Interviewer: An arginine on the target, a DUF305 domain-containing protein from unclassified Azospirillum, makes backbone hydrogen bonds with neighboring residues of a 71-residue minibinder.

The target sequence is: MVQGGSMSNSPGSQAMMGSMRKMQQSMMTQPMTGDTDHDFASLMREHHRGAVDMARAELQNGRDPELQKLARKIITGQEKEIGQLGRWLACHLAKPLQS

The starting binder, our first baseline, is: MSESERLEKKVKEYLRRKVRILREGGSPEEIEELIEEIDEFIENNPDLSVDEVMQLAEAISVLDDLLEEMQ

What surrounds that arginine?

Designer: Target Arg72 lies on a helical surface with hydrophobic Leu59 and Ile75, polar Thr76 and many charged residues. The binder's second and third helices face it. All structures and binding outcomes here are computed, not measured.

Interviewer: How do you rate the binder mutations A57S+E69K?

Designer: Harmful, the predictions suggest. In the third helix, Ala57 rests against target Thr76, and Glu69 forms a salt bridge with target Arg87. The mutant has no reliable pose, so I can only infer that added polarity or charge repulsion hurts.

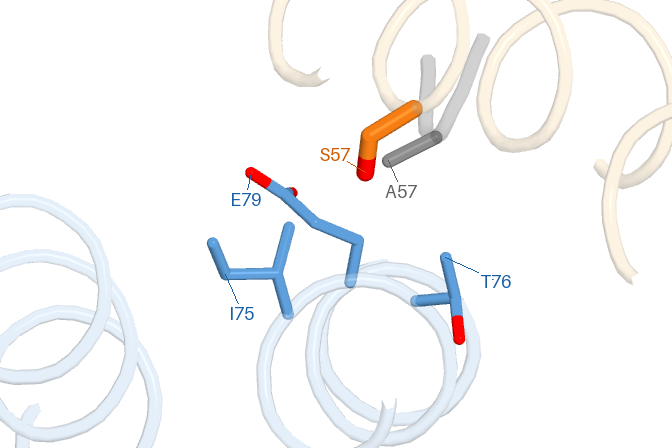
A57S near target Ile75, Thr76 and Glu79, with the old side chain gray, the new orange and target residues blue. Here and below, any dashes link polar atoms that lie close in one sampled model; some don't hold up in repeat predictions, and the text doesn't count them.

Interviewer: Does V53A+D64M retain, exceed or fall short of baseline binding?

Designer: It is predicted to fall short, with no dependable placement. Alanine may lose Val53's packing against target Leu59 and Ile75, while methionine probably cannot replace Asp64's hydrogen bond to target Gln84.

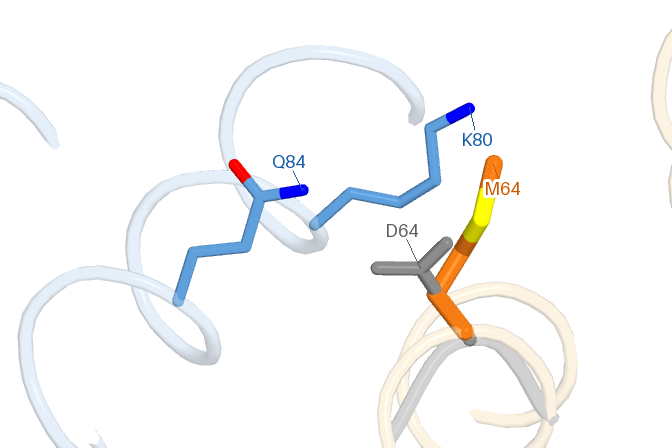
D64M overlaid on the baseline pose, near target Lys80 and Gln84.

Interviewer: With M54L+E68K, would the complex be more or less stable?

Designer: Less stable in the model, and its geometry is uncertain. Branched leucine may fit poorly where flexible Met54 meets target Arg56 and Ile75. Glu68 only grazes target Gln84 and Arg87, but lysine could repel that arginine.

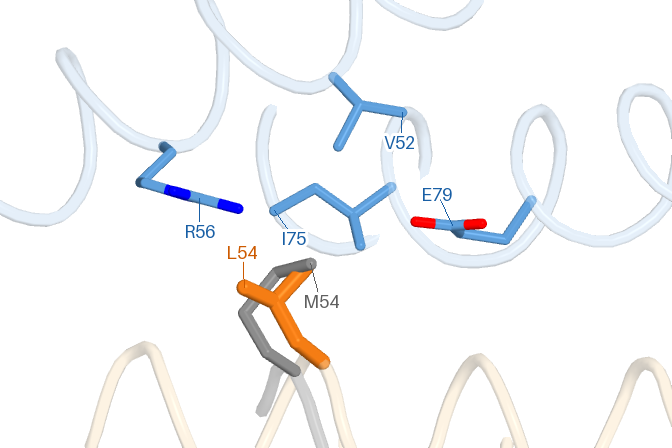
M54L near target Val52, Arg56, Ile75 and Glu79.

Interviewer: How does P46Q+D64W rate?

Designer: Harmful, by prediction, leaving no clear pose. Loop residue Pro46 hardly reaches target Arg72, whereas Asp64 contacts target Lys80 and Gln84. Bulky tryptophan may not suit that polar spot.

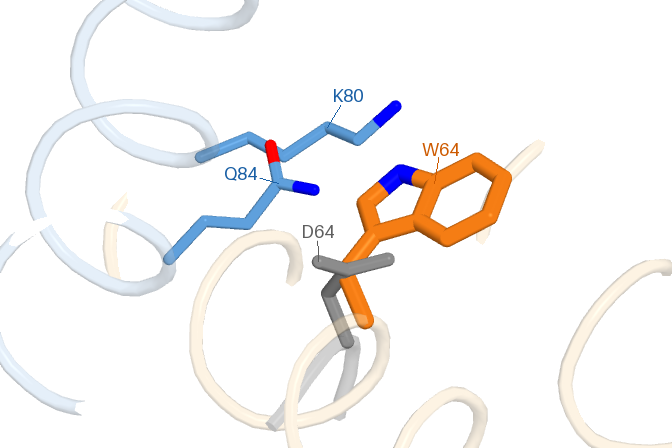
D64W near target Lys80 and Gln84.

Interviewer: Does D64S+E68D match the baseline?

Designer: Its computed binding falls short, and its contacts are unresolved. Both side chains shrink, possibly withdrawing from target Lys80, Gln84 and Arg87.

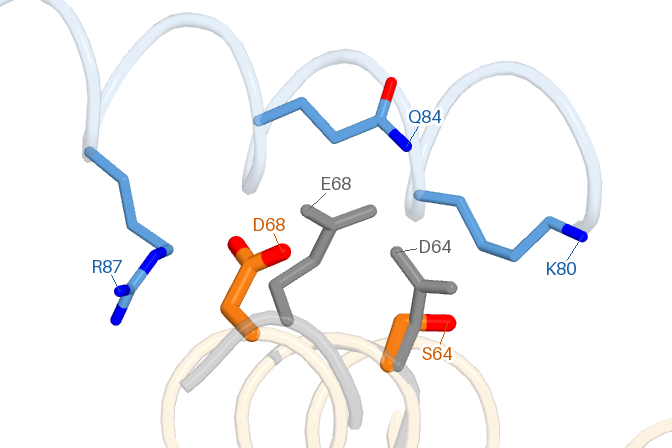
D64S+E68D overlaid on the baseline pose, near target Lys80, Gln84 and Arg87.

Interviewer: Would V53H+D65E raise or lower stability?

Designer: Lower it, according to the model, which cannot place this mutant reliably. Histidine brings polar bulk to Val53's hydrophobic contact, and glutamate lengthens the side chain touching target Arg87. Either could be responsible.

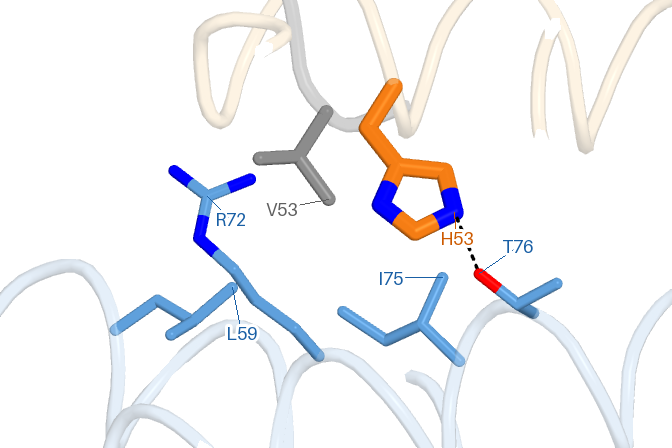
V53H near target Leu59, Arg72, Ile75 and Thr76.

Interviewer: What is your rating of E43V+M54W?

Designer: Predicted to be harmful, with no trustworthy pose. Valine cannot keep the salt bridge from second-helix Glu43 to target Lys69, and tryptophan may crowd target Arg56 and Ile75.

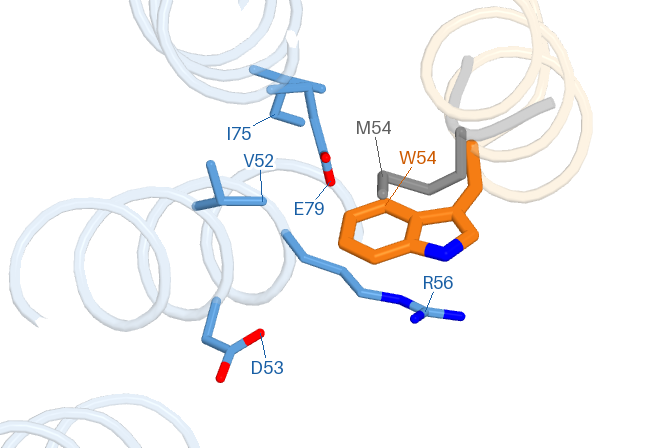
M54W near target Val52, Arg56 and Ile75.

Interviewer: Where does S61L+E69W stand against the baseline?

Designer: Below it in predicted binding, with its placement unsettled. Leucine lacks Ser61's hydroxyl for hydrogen bonding to the backbone of target Glu79, and tryptophan lacks Glu69's charge for pairing with target Arg87. Both losses may matter.

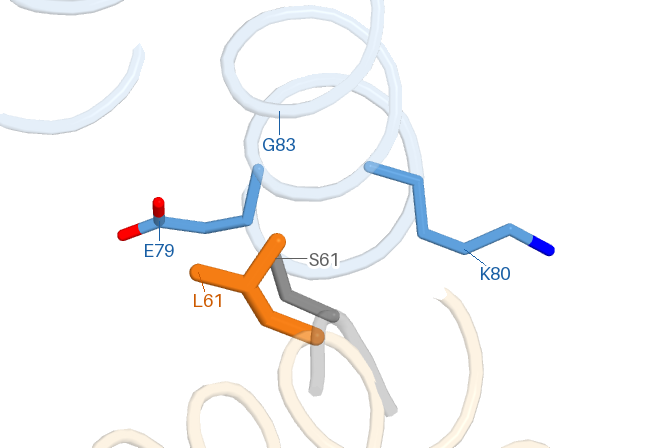
S61L near target Glu79, Lys80 and Gly83.

Interviewer: If I42L+S61V goes in, what happens to stability?

Designer: It is expected to drop, and no convincing pose emerges. Leucine may disturb second-helix Ile42's fit against target Arg72 and Thr76, while valine removes Ser61's hydroxyl.

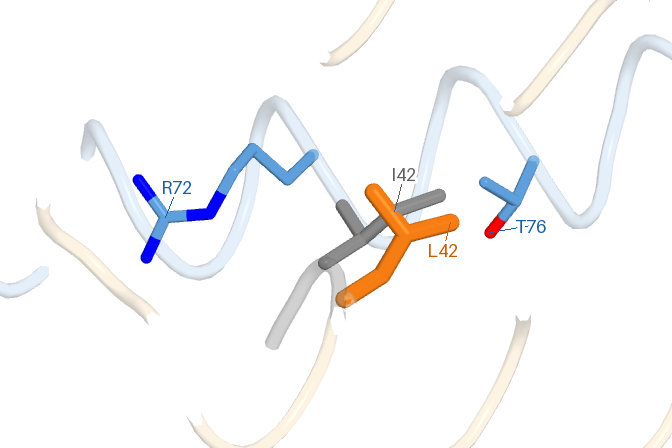
I42L near target Arg72 and Thr76.

Interviewer: Rate E43K+D64E for binding.

Designer: Harmful, as modelled, with the arrangement in doubt. Lysine probably repels target Lys69, Glu43's partner. Glutamate keeps Asp64's charge but may be too long for its bond to target Gln84.

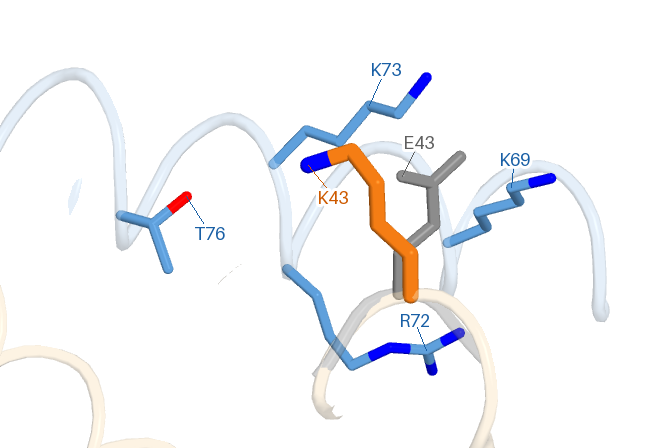
E43K overlaid on the baseline pose, near target Lys69, Arg72 and Lys73.

Interviewer: Does I60L+E68W retain, exceed or fall short of baseline binding?

Designer: It roughly retains it, by prediction. Leu60 keeps Ile60's contact with target Thr76 but loses target Lys80, and binder Asp39 loses its hydrogen bond to Thr76. Trp68 now leans on target Arg87, perhaps compensating. The starting design remains the baseline.

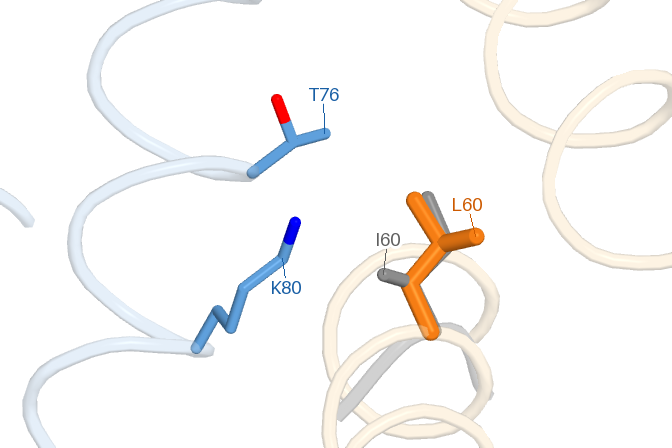
I60L near target Thr76 and Lys80.

Interviewer: Would D39E+P46A make the complex more or less stable?

Designer: More stable in the predictions, so this becomes the baseline. In the second helix, Glu39 trades the hydrogen bond to target Thr76 for a salt bridge with target Lys80, plausibly through its longer reach. Ala46, like proline, only brushes target Arg72. The bridge is an appealing explanation, but neither mutation appears alone.

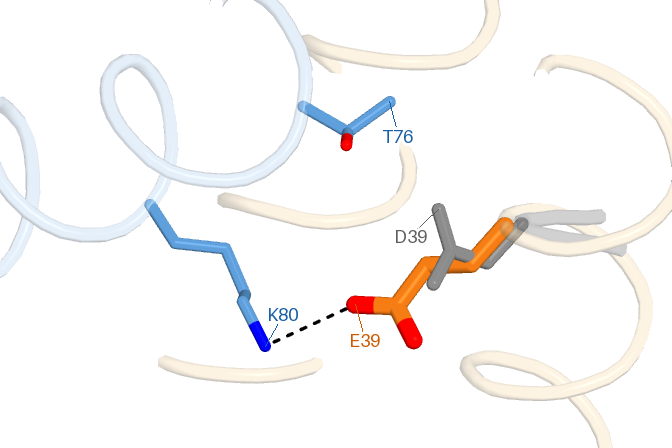
D39E near target Thr76 and Lys80.

Interviewer: How would you rate A46L+A57V?

Designer: Harmful, the model suggests, without settling on a pose. Binder position 46 is peripheral, but Ala57 sits against target Thr76 and Glu79, where valine may lack room.

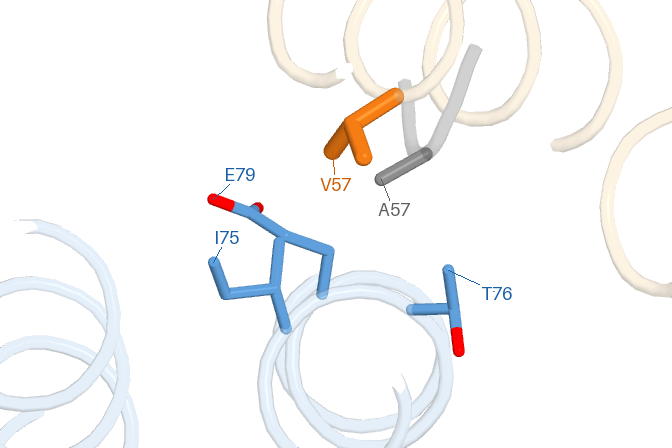
A57V near target Ile75, Thr76 and Glu79.

Interviewer: How does E43D+I60L compare with the baseline?

Designer: It falls short in predicted binding. Asp43 turns a packing contact with target Lys73 into a salt bridge, but the backbone hydrogen bond with target Arg72 disappears, and Leu60 again loses target Lys80. The new bridge apparently does not cover those losses.

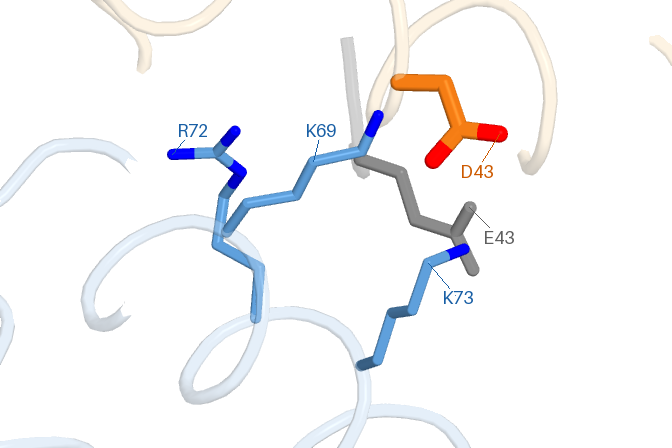
E43D near target Lys69, Arg72 and Lys73.

Interviewer: With I42V+N45E, does stability rise or fall?

Designer: Computed stability rises, and both mutations join the baseline. Val42 keeps the backbone hydrogen bond with target Arg72 and the packing against Arg72 and Thr76. Loop position 45 still only skims that arginine, but binder Val53 now touches it too. Smaller valine may let the helices settle closer, though Glu45's charge could also help.

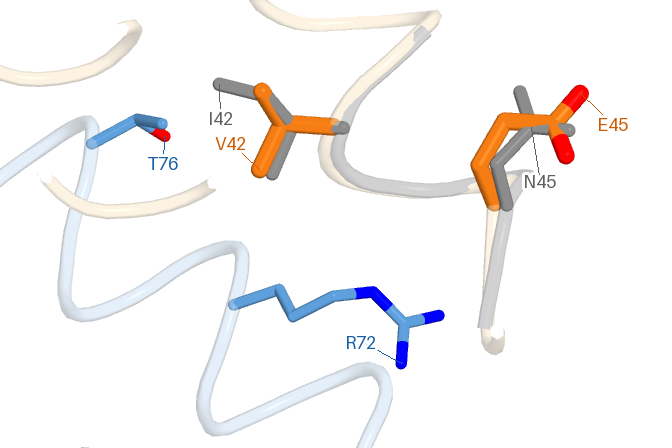
I42V+N45E near target Arg72 and Thr76.

Interviewer: What rating does N44W+V50H get?

Designer: Very harmful, by prediction. Trp44 replaces Asn44's hydrogen bond to target Lys69 with simple packing. His50 keeps Val50's contacts with target Leu59 and Gln60 but loses target Arg56. Both rings may fit poorly, although these modest contact changes don't fully explain so large a drop.

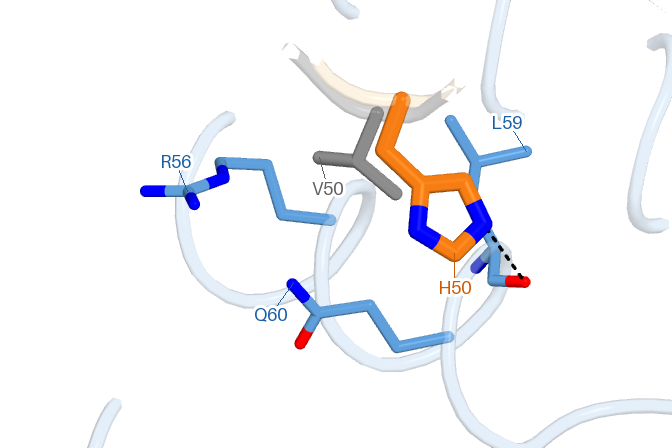
V50H near target Arg56, Leu59 and Gln60.

Interviewer: Does E45F+I60P exceed, match or trail the baseline?

Designer: It trails far behind in modelled binding and has no credible pose. Glu45 has little contact to lose, while Ile60 lies against target Thr76 and Lys80. Proline lacks the backbone hydrogen that helices rely on, so it may distort the third helix.

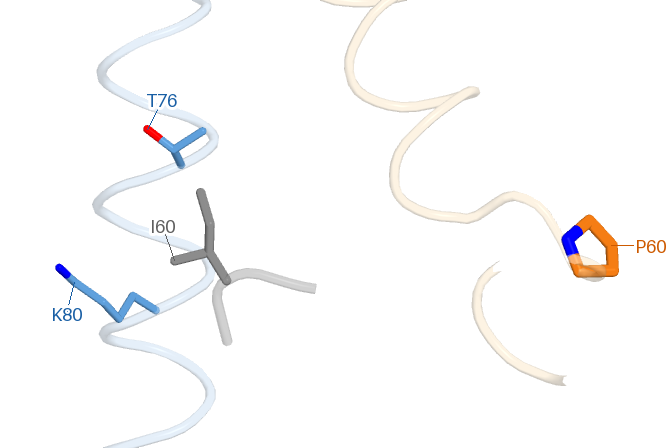
I60P overlaid on the baseline pose, near target Thr76 and Lys80.

Interviewer: If E45R+E69F goes in, is the complex more or less stable?

Designer: About equally stable, as predicted, so the baseline stays. Position 45 still only grazes target Arg72. Glu69 has no consistent contact in this baseline, and Phe69 scarcely reaches target Arg87, which may explain the tolerance.

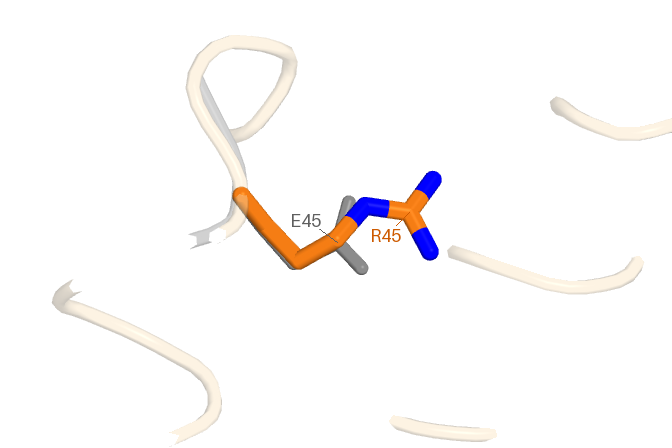
E45R, with no target residue close enough to be drawn.

Interviewer: How do you rate S61R+D65V?

Designer: Beneficial, the predictions suggest, and both mutations are kept. In this baseline, Ser61 and Asp65 make only glancing contacts. Arg61 forms a salt bridge with target Glu79 and lies against it and target Gly83, which Val65 also covers. Glycine leaves the helix surface exposed, so the pair may fill open space while matching a charge. Their separate contributions are unknown.

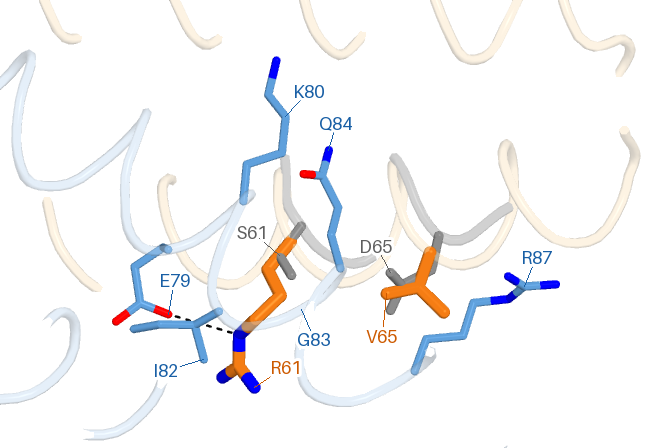
S61R+D65V near target Glu79, Gly83 and Arg87.

Interviewer: Which design comes out best overall?

Designer: The one carrying D39E+I42V+N45E+P46A+S61R+D65V. Its predicted binding is far better than the starting design's, and its interface is modelled with confidence.

Its sequence is: MSESERLEKKVKEYLRRKVRILREGGSPEEIEELIEEIEEFVENEADLSVDEVMQLAEAIRVLDVLLEEMQ

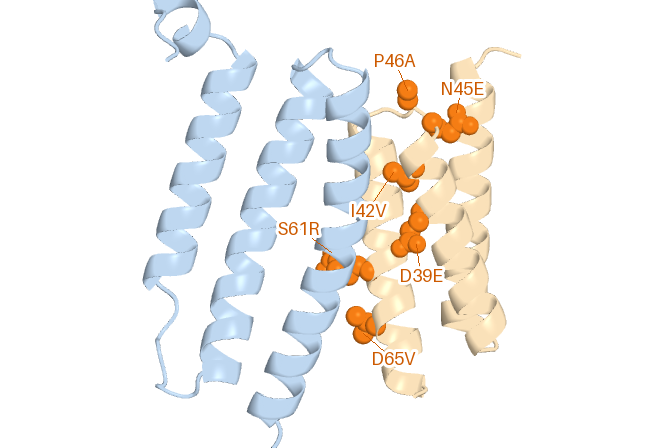
The whole final complex, with the target pale blue, the binder pale orange and side chains that differ from the start as orange spheres.

Interviewer: What does this target want from a binder?

Designer: The predictions favor a hydrophobic center: binder Val50, Val53 and Met54 over the patch around target Leu59 and Ile75, with compact Val42, small Ala57 and Ile60 around target Thr76. Binder positions 42 and 43 keep their backbone hydrogen bonds with target Arg72.

Around that center, they favor complementary polar groups: binder Glu39 for target Lys80, Glu43 beside target Lys69 and Lys73, Asp64 and Glu68 for target Gln84, and Arg61 for target Glu79. Nonpolar Val65 covers target Gly83, while binder position 45 seems to accept either charge.

They disfavor mutants with rings at binder positions 44, 50, 53 or 54, lysine at 43, proline in the third helix, or replacements for Ala57 and Asp64. Because the mutations come in pairs, each single-position preference remains an inference.